Interviewer: The target is a DUF6086 family protein from Streptomyces rubradiris: MSINFDIGDETLWNPSNGAGRLFLRQVEVFEAELGLPSGIGPGKYWGDPSTLEVDPAVFARFTRGLVAWYCQTGHAVIHALSEGFAATVIALARRAGINVEMPEAGPGHVCGGSQSDVQVPGNPLASSASVVAALDTRARETDRWMAR

The starting minibinder is: SKIKELERELKKLKKQLINLKDFVADKKDEMSESDQKEYNDMIIGVQERIIFYFKLYLKELKKEN

Structure prediction before any mutation:
Amino acid sequence: MSINFDIGDETLWNPSNGAGRLFLRQVEVFEAELGLPSGIGPGKYWGDPSTLEVDPAVFARFTRGLVAWYCQTGHAVIHALSEGFAATVIALARRAGINVEMPEAGPGHVCGGSQSDVQVPGNPLASSASVVAALDTRARETDRWMAR
Amino acid sequence: SKIKELERELKKLKKQLINLKDFVADKKDEMSESDQKEYNDMIIGVQERIIFYFKLYLKELKKEN
């Protein structure tokens, strides 16, 4: 059994039922955390629970909000547990034709600015650039394995 | 603290998940379809527990600040 994540007539992702339900459970968590709707809902055809429709405008906002949140959150545990989900969301958005730009790490303001550990003496914010790069790399790798 | 307890549980579950995924990747060519299904079900179960505790962790972080 599988689930289709569609945009119009195109299937973006066709995971197994278990993987798709897991993803949707994570979507619920992050909708609540971000205060943003995902744009993922019932498909065109009433009563088909195996087909979900992605609203590109709403999903674009969700994706950008998630990326901003991920890159501004400094908790290592949060990064470790949310990177896979964030990567999947980015990959889906890119398949939907949404331009997802990764935040630039700049002097004085970087993604993931809070630190639980000192990693780089004299520049505690430098790790945010590596967080951004790692997420983008993970998204590109995840896209290769996501079934259509 | 409750946050530290949740962090400990989440780290344990993540380690368990990595070990299961590594085992399946290492033994994939030696496993029957039935074995693969069994291990994939275990992986999904661990991932669901991670989601459960991650929700609690986020909630507890908001209470602390």

Designer: All structures and effects here are computed by a structure prediction model, not measured.

Interviewer: Is I51K, in the binder's second helix, harmful or helpful to the complex?

Designer: Harmful, the model predicts. I51 rests against target Q26, and with lysine the binder has no reliable placement. A charged tip may suit this spot poorly. The starting design remains the current lead.

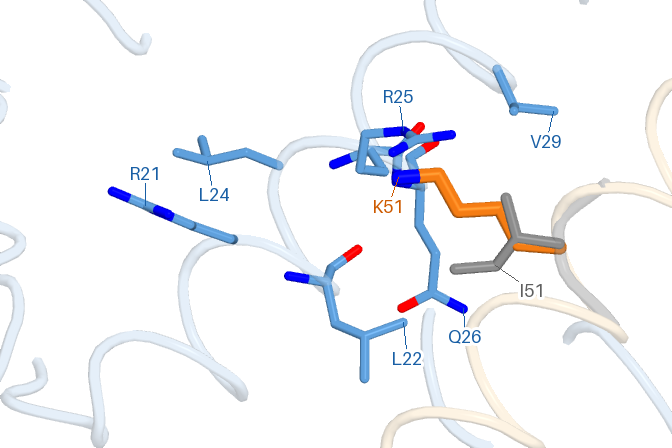
I51K overlaid on the earlier pose near target R25 and Q26, with old side chains gray, new ones orange and target residues blue. Throughout, dashed lines are the polar contacts of just the one model drawn; some don't hold up in repeat predictions, and the text doesn't count them.

Interviewer: Is the E48V variant worth pursuing?

Designer: No, predicted binding is worse. E48, on the second helix, only grazes target L22, and the variant's pose is uncertain. That slim contact doesn't explain the loss.

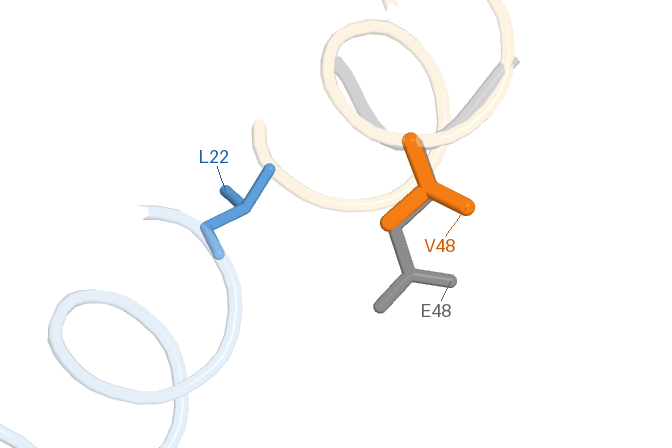
E48V overlaid on the earlier pose near target L22.

Interviewer: Does L58Y hurt binding?

Designer: Yes, in the prediction. L58, further along that helix, nestles against target W69 and I78. Tyrosine leaves no dependable pose, perhaps because its ring is too bulky there.

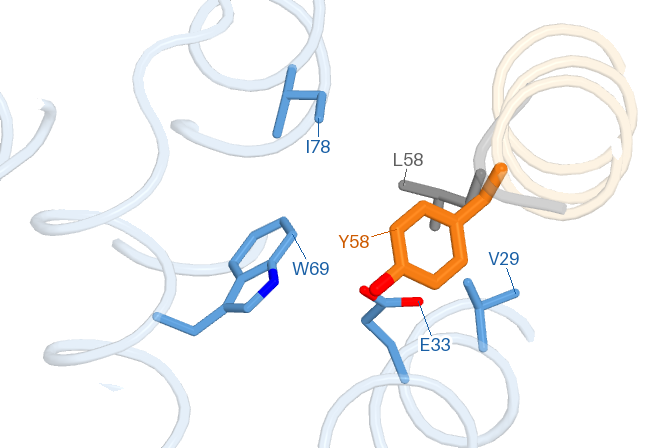
L58Y overlaid on the earlier pose near target W69 and I78.

Interviewer: In the model, do K14R and I44F together tighten or loosen the complex?

Designer: They tighten it, giving a new lead. On the second helix, I44 only brushes target G18 and L22, whereas F44 lies against both. Glycine has no side chain, which plausibly leaves room for a ring. On the first helix, R14 trades lysine's hydrogen bond to the target's A80 backbone for contact with L81. Neither mutation can take sole credit.

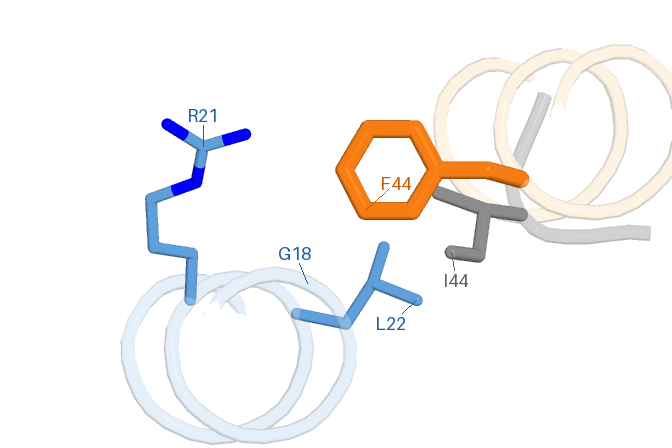
I44F beside target G18 and L22.

Interviewer: With L61S, is binding tightened or loosened?

Designer: Greatly loosened, by the look of the prediction. L61, late in the second helix, leans on target I78. Small, polar serine probably cannot cover that greasy surface, and the model no longer settles on a pose.

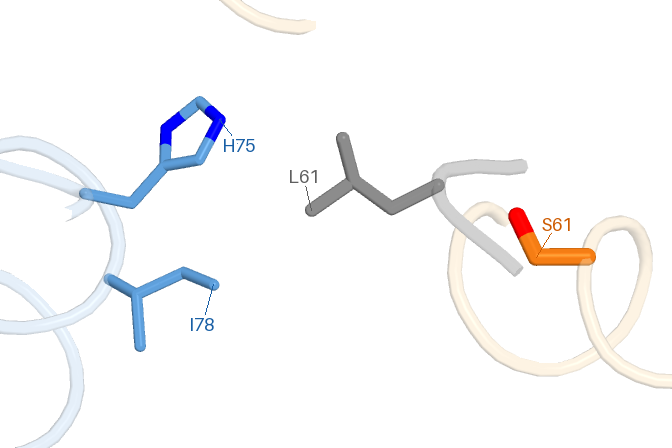
L61S overlaid on the earlier pose near target H75 and I78.

Interviewer: Are D35E, Y57F and K62R, all in the second helix, harmful or helpful?

Designer: Helpful in the model, and all carry forward. Y57 hydrogen-bonds to target H75 and touches V77. F57 gives up that bond but fits against H75, V77 and I78, suggesting that nonpolar coverage matters more. R62 keeps the salt bridge to target E33, and position 35 makes no lasting contact either way. Binder R14 also picks up target A80. The individual contributions can't be separated.

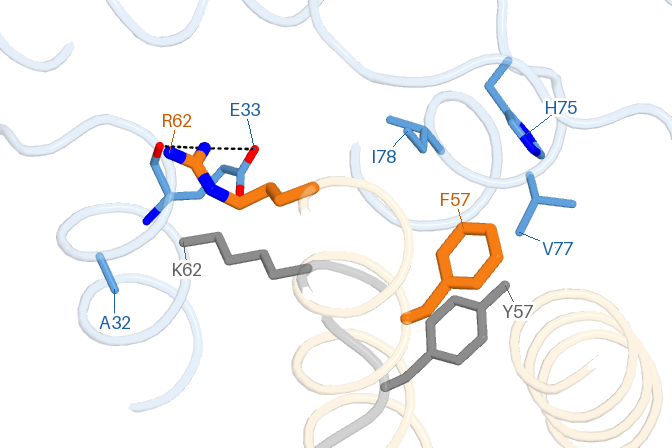
Y57F and K62R with target E33, H75, V77 and I78.

Interviewer: Is a variant with E7R and R62K worth pursuing?

Designer: No, it is predicted to bind far worse, with no trustworthy pose. In the current lead, first-helix E7 touches target V77 and R62 pairs with target E33. Lysine made that same salt bridge earlier, so I suspect the charge reversal at 7, though it isn't isolated.

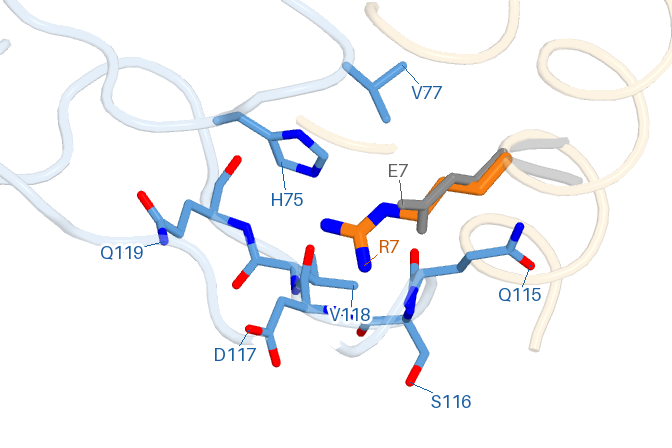
E7R overlaid on the earlier pose near target H75, V77 and S116.

Interviewer: Does F57I hurt binding?

Designer: Yes, the predicted loss is large. The F57 ring spans target H75, V77 and I78, while isoleucine leaves the placement in doubt. Being hydrophobic seems insufficient; a broad, flat ring probably fits better.

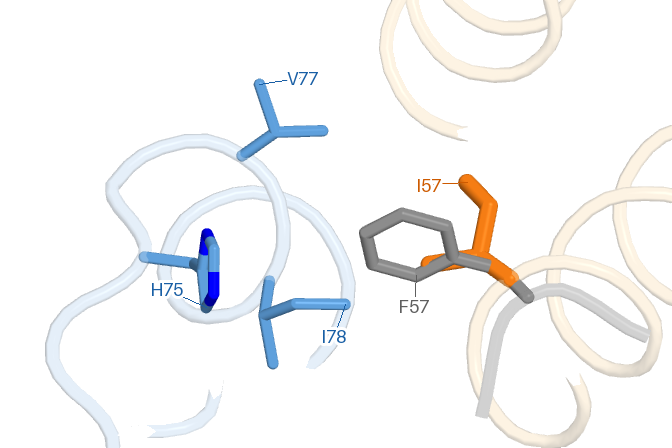
F57I beside target H75, V77 and I78.

Interviewer: Do F44Y, E48K and L58E tighten or loosen the modelled complex?

Designer: They loosen it sharply, leaving no clear pose. F44 covers target G18 and L22, E48 forms a salt bridge with target R25 in the current lead, and L58 meets target E33, W69 and I78. The mutations add a hydroxyl at a nonpolar contact and put like charges near R25 and E33. Any could contribute.

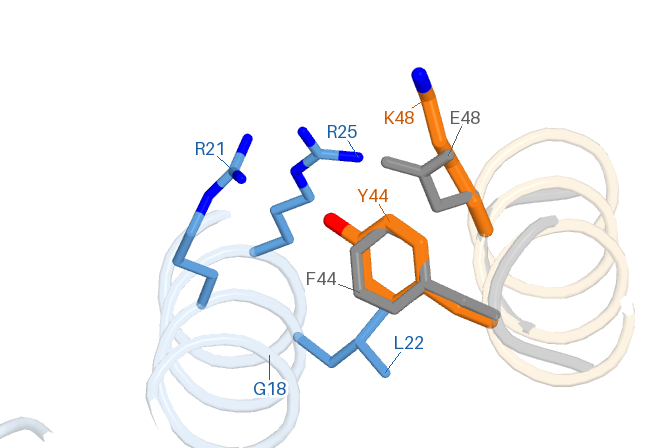
F44Y and E48K overlaid on the earlier pose near target G18, L22 and R25.

Interviewer: With K55F and L61W, is binding tightened or loosened?

Designer: Loosened, the model suggests. Second-helix position 55 touches target V29 with either side chain. L61, which in the current lead meets target loop residues V120 and P121, becomes a tryptophan against H75 and I78. Binder R14 also loses target A80. The extra bulk may shift the fit, but either mutation could be responsible.

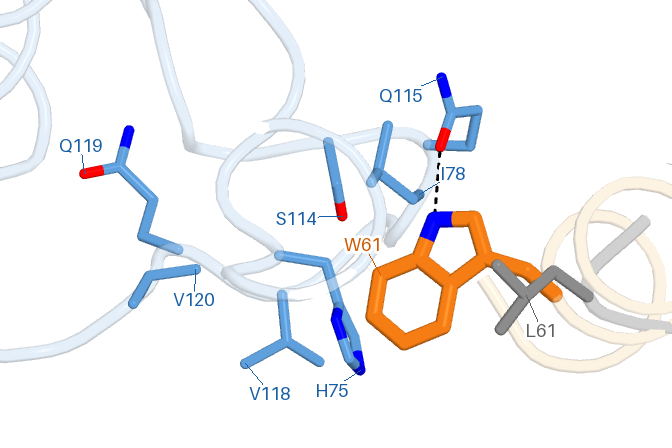
L61W among target H75, I78 and V120.

Interviewer: Are L58Y, R62K and E64A harmful or helpful?

Designer: Very harmful in the prediction, and the pose is unresolved. L58 sits against target E33, W69 and I78, R62 pairs with E33, and E64, near the binder's end, has no stable contact. L58Y is the likeliest cause, having already hurt on its own.

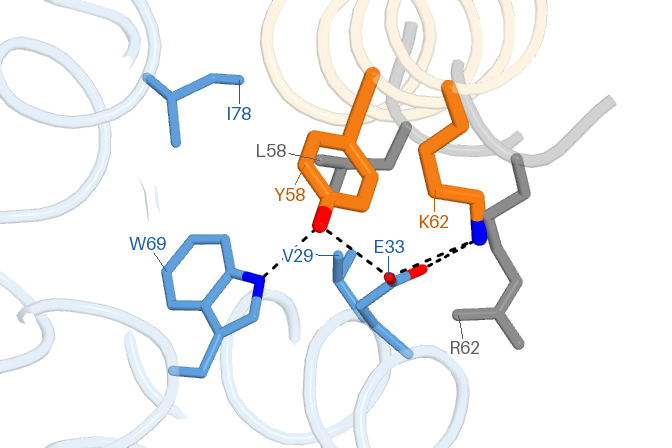
L58Y and R62K beside target E33, W69 and I78.

Interviewer: Is the variant with R14Y and F44N worth pursuing?

Designer: No, modelled binding is worse. R14 touches target A80 and L81, but tyrosine keeps only L81. Small, polar N44 gives up phenylalanine's hold on target G18 and L22. Both losses may matter.

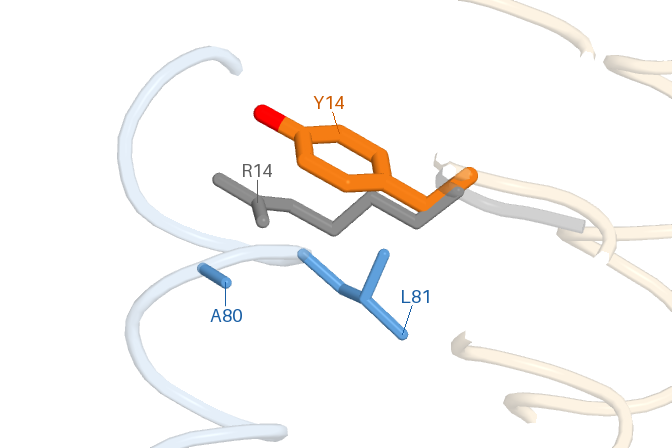
R14Y beside target A80 and L81.

Interviewer: Do K4N, R14F and F57N hurt binding?

Designer: Yes, badly, according to the model, which cannot place the binder with confidence. First-helix K4 has no regular partner, but R14 meets target A80 and L81, and F57 covers target H75, V77 and I78. Losing that ring echoes F57I, although R14F may add to the damage.

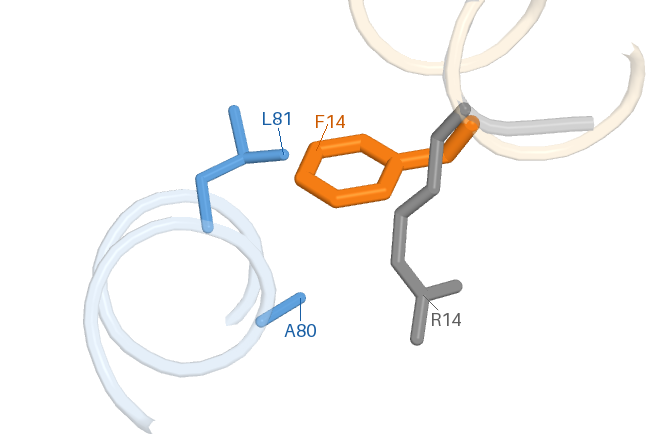
R14F overlaid on the earlier pose near target A80 and L81.

Interviewer: In the model, does R49E tighten or loosen the complex?

Designer: Neither; it is about unchanged. This second-helix position makes no consistent target contact with either charge, which probably explains the tolerance. The current lead keeps R49.

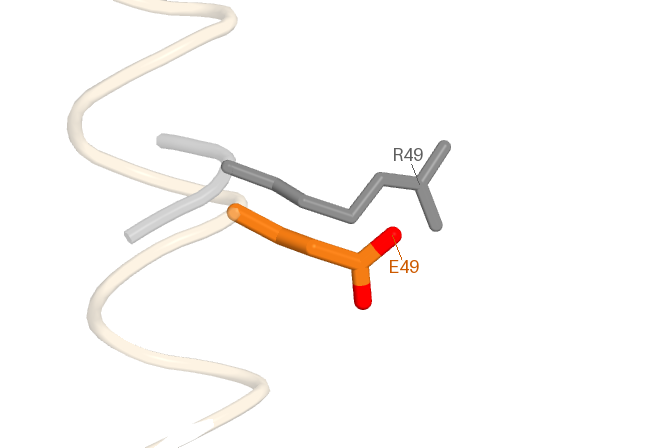
R49E, with no target residue close enough to draw.

Interviewer: With D22E, is binding tightened or loosened?

Designer: Seemingly neither, in the prediction. This first-helix acid gets longer but still doesn't engage the target. D22 stays.

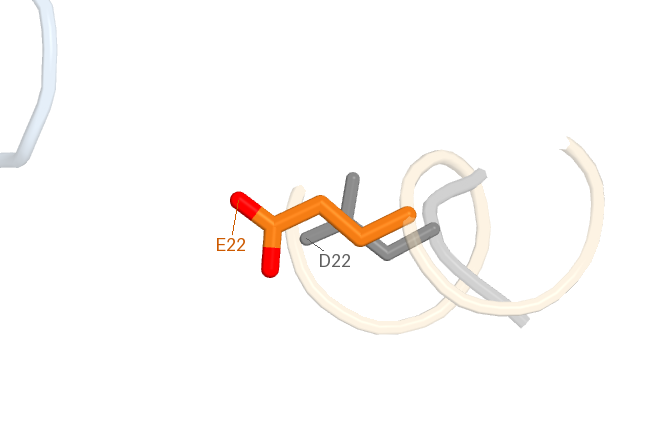
D22E, with no target residue near enough to show.

Interviewer: Are F54Q and F57L harmful or helpful?

Designer: Strongly harmful, as modelled, with no convincing pose. Second-helix F54 sits among target F30, I78, L81 and S82, while F57 covers H75, V77 and I78. Polar glutamine and smaller leucine probably leave this largely nonpolar patch poorly filled, though their shares are unknown.

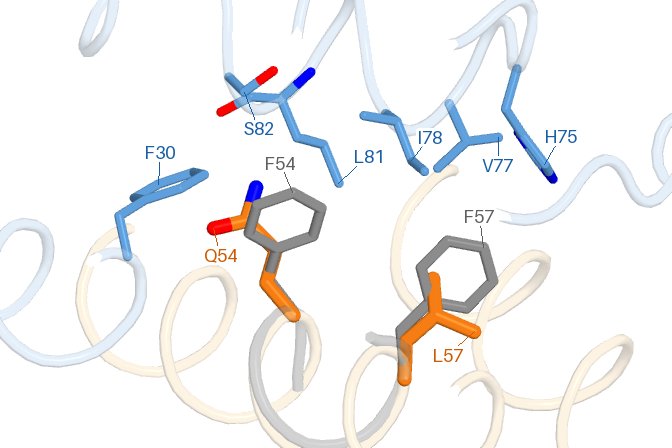
F54Q and F57L overlaid on the earlier pose near target F30, V77, I78 and L81.

Interviewer: Is the K11I variant worth pursuing?

Designer: Yes, predicted binding improves, and it becomes the current lead. First-helix K11 touches target V77. Isoleucine keeps that contact and adds target loop residues V118 and P121, nonpolar partners that plausibly prefer it to a charge. Elsewhere, binder E7 gains a hydrogen bond to target H75, R14 gains one to the target's P121 backbone, and binder I18 meets P121.

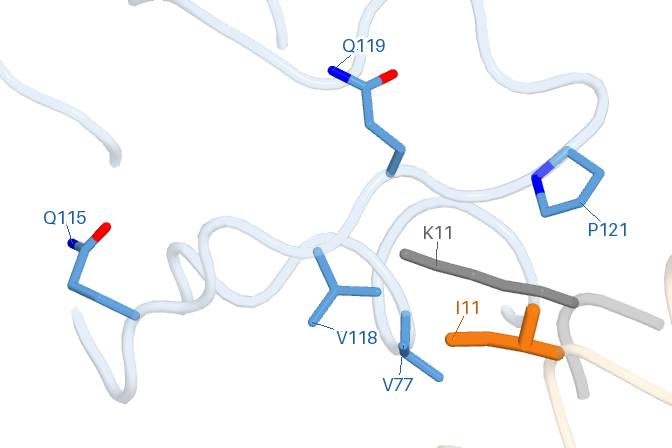
K11I with target V77, V118 and P121.

Interviewer: Do K21Q, Q47F and F52H hurt binding?

Designer: Yes, the model predicts a large loss. Binder positions 21 and 52 have no lasting contact before or after. On the second helix, Q47 touches target L22, and F47 adds Q26. Yet binder I11, R14 and I18 all lose target P121. Releasing that loop may outweigh the local gain, but which mutation causes it is unclear.

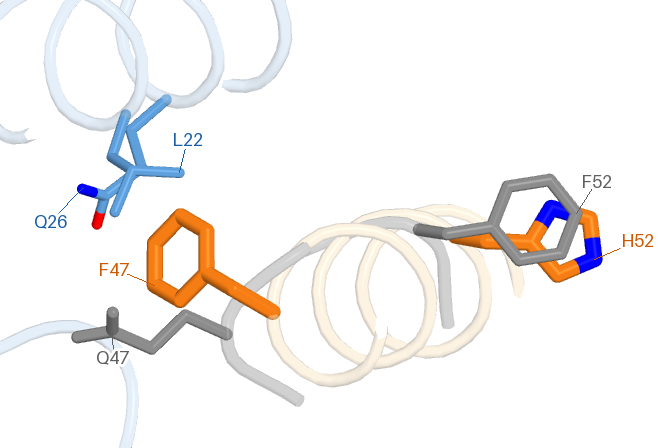
Q47F beside target L22 and Q26.

Interviewer: Which design is best overall?

Designer: The one carrying K11I, K14R, D35E, I44F, Y57F and K62R. It has a confidently modelled interface and is predicted to bind far better than the start. Its sequence is: SKIKELERELIKLRKQLINLKDFVADKKDEMSESEQKEYNDMIFGVQERIIFYFKLFLKELRKEN

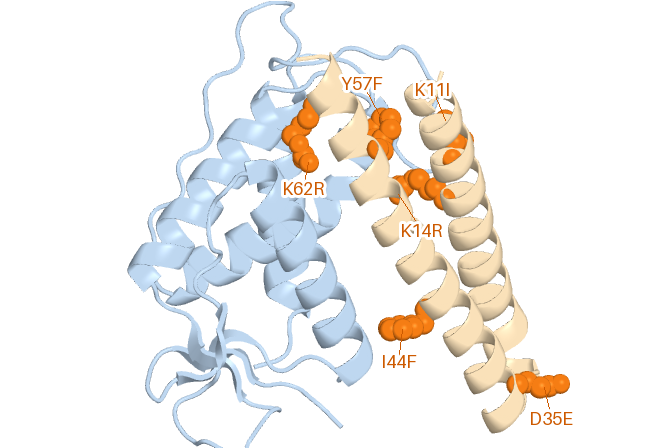
The final complex, with the target pale blue, the binder pale orange and side chains that differ from the start as orange spheres.

Interviewer: What does this target want from a binder?

Designer: The predictions favor a hydrophobic face on the second helix: F54 against target F30, I78 and L81, a ring at 57 over H75 and V77, and leucines at 58 and 61 against I78. I51 meets target R25 and Q26, and F44 covers G18 and L22. At the edges, they favor complementary charges, with E48 facing target R25 and a basic residue at 62 facing E33.

On the first helix, they favor nonpolar I11 against target V77, V118 and P121, with E7 hydrogen-bonding to H75 and S116, and R14 to the backbone of A80, P121 and G122. Several of these preferences rest only on combined mutations.

The predictions argue against lysine at 51, valine at 48, tyrosine at 58, serine at 61, giving up the ring at 57, and changes that release the P121 loop. The mutations at binder positions 22 and 49, away from the interface, make little predicted difference.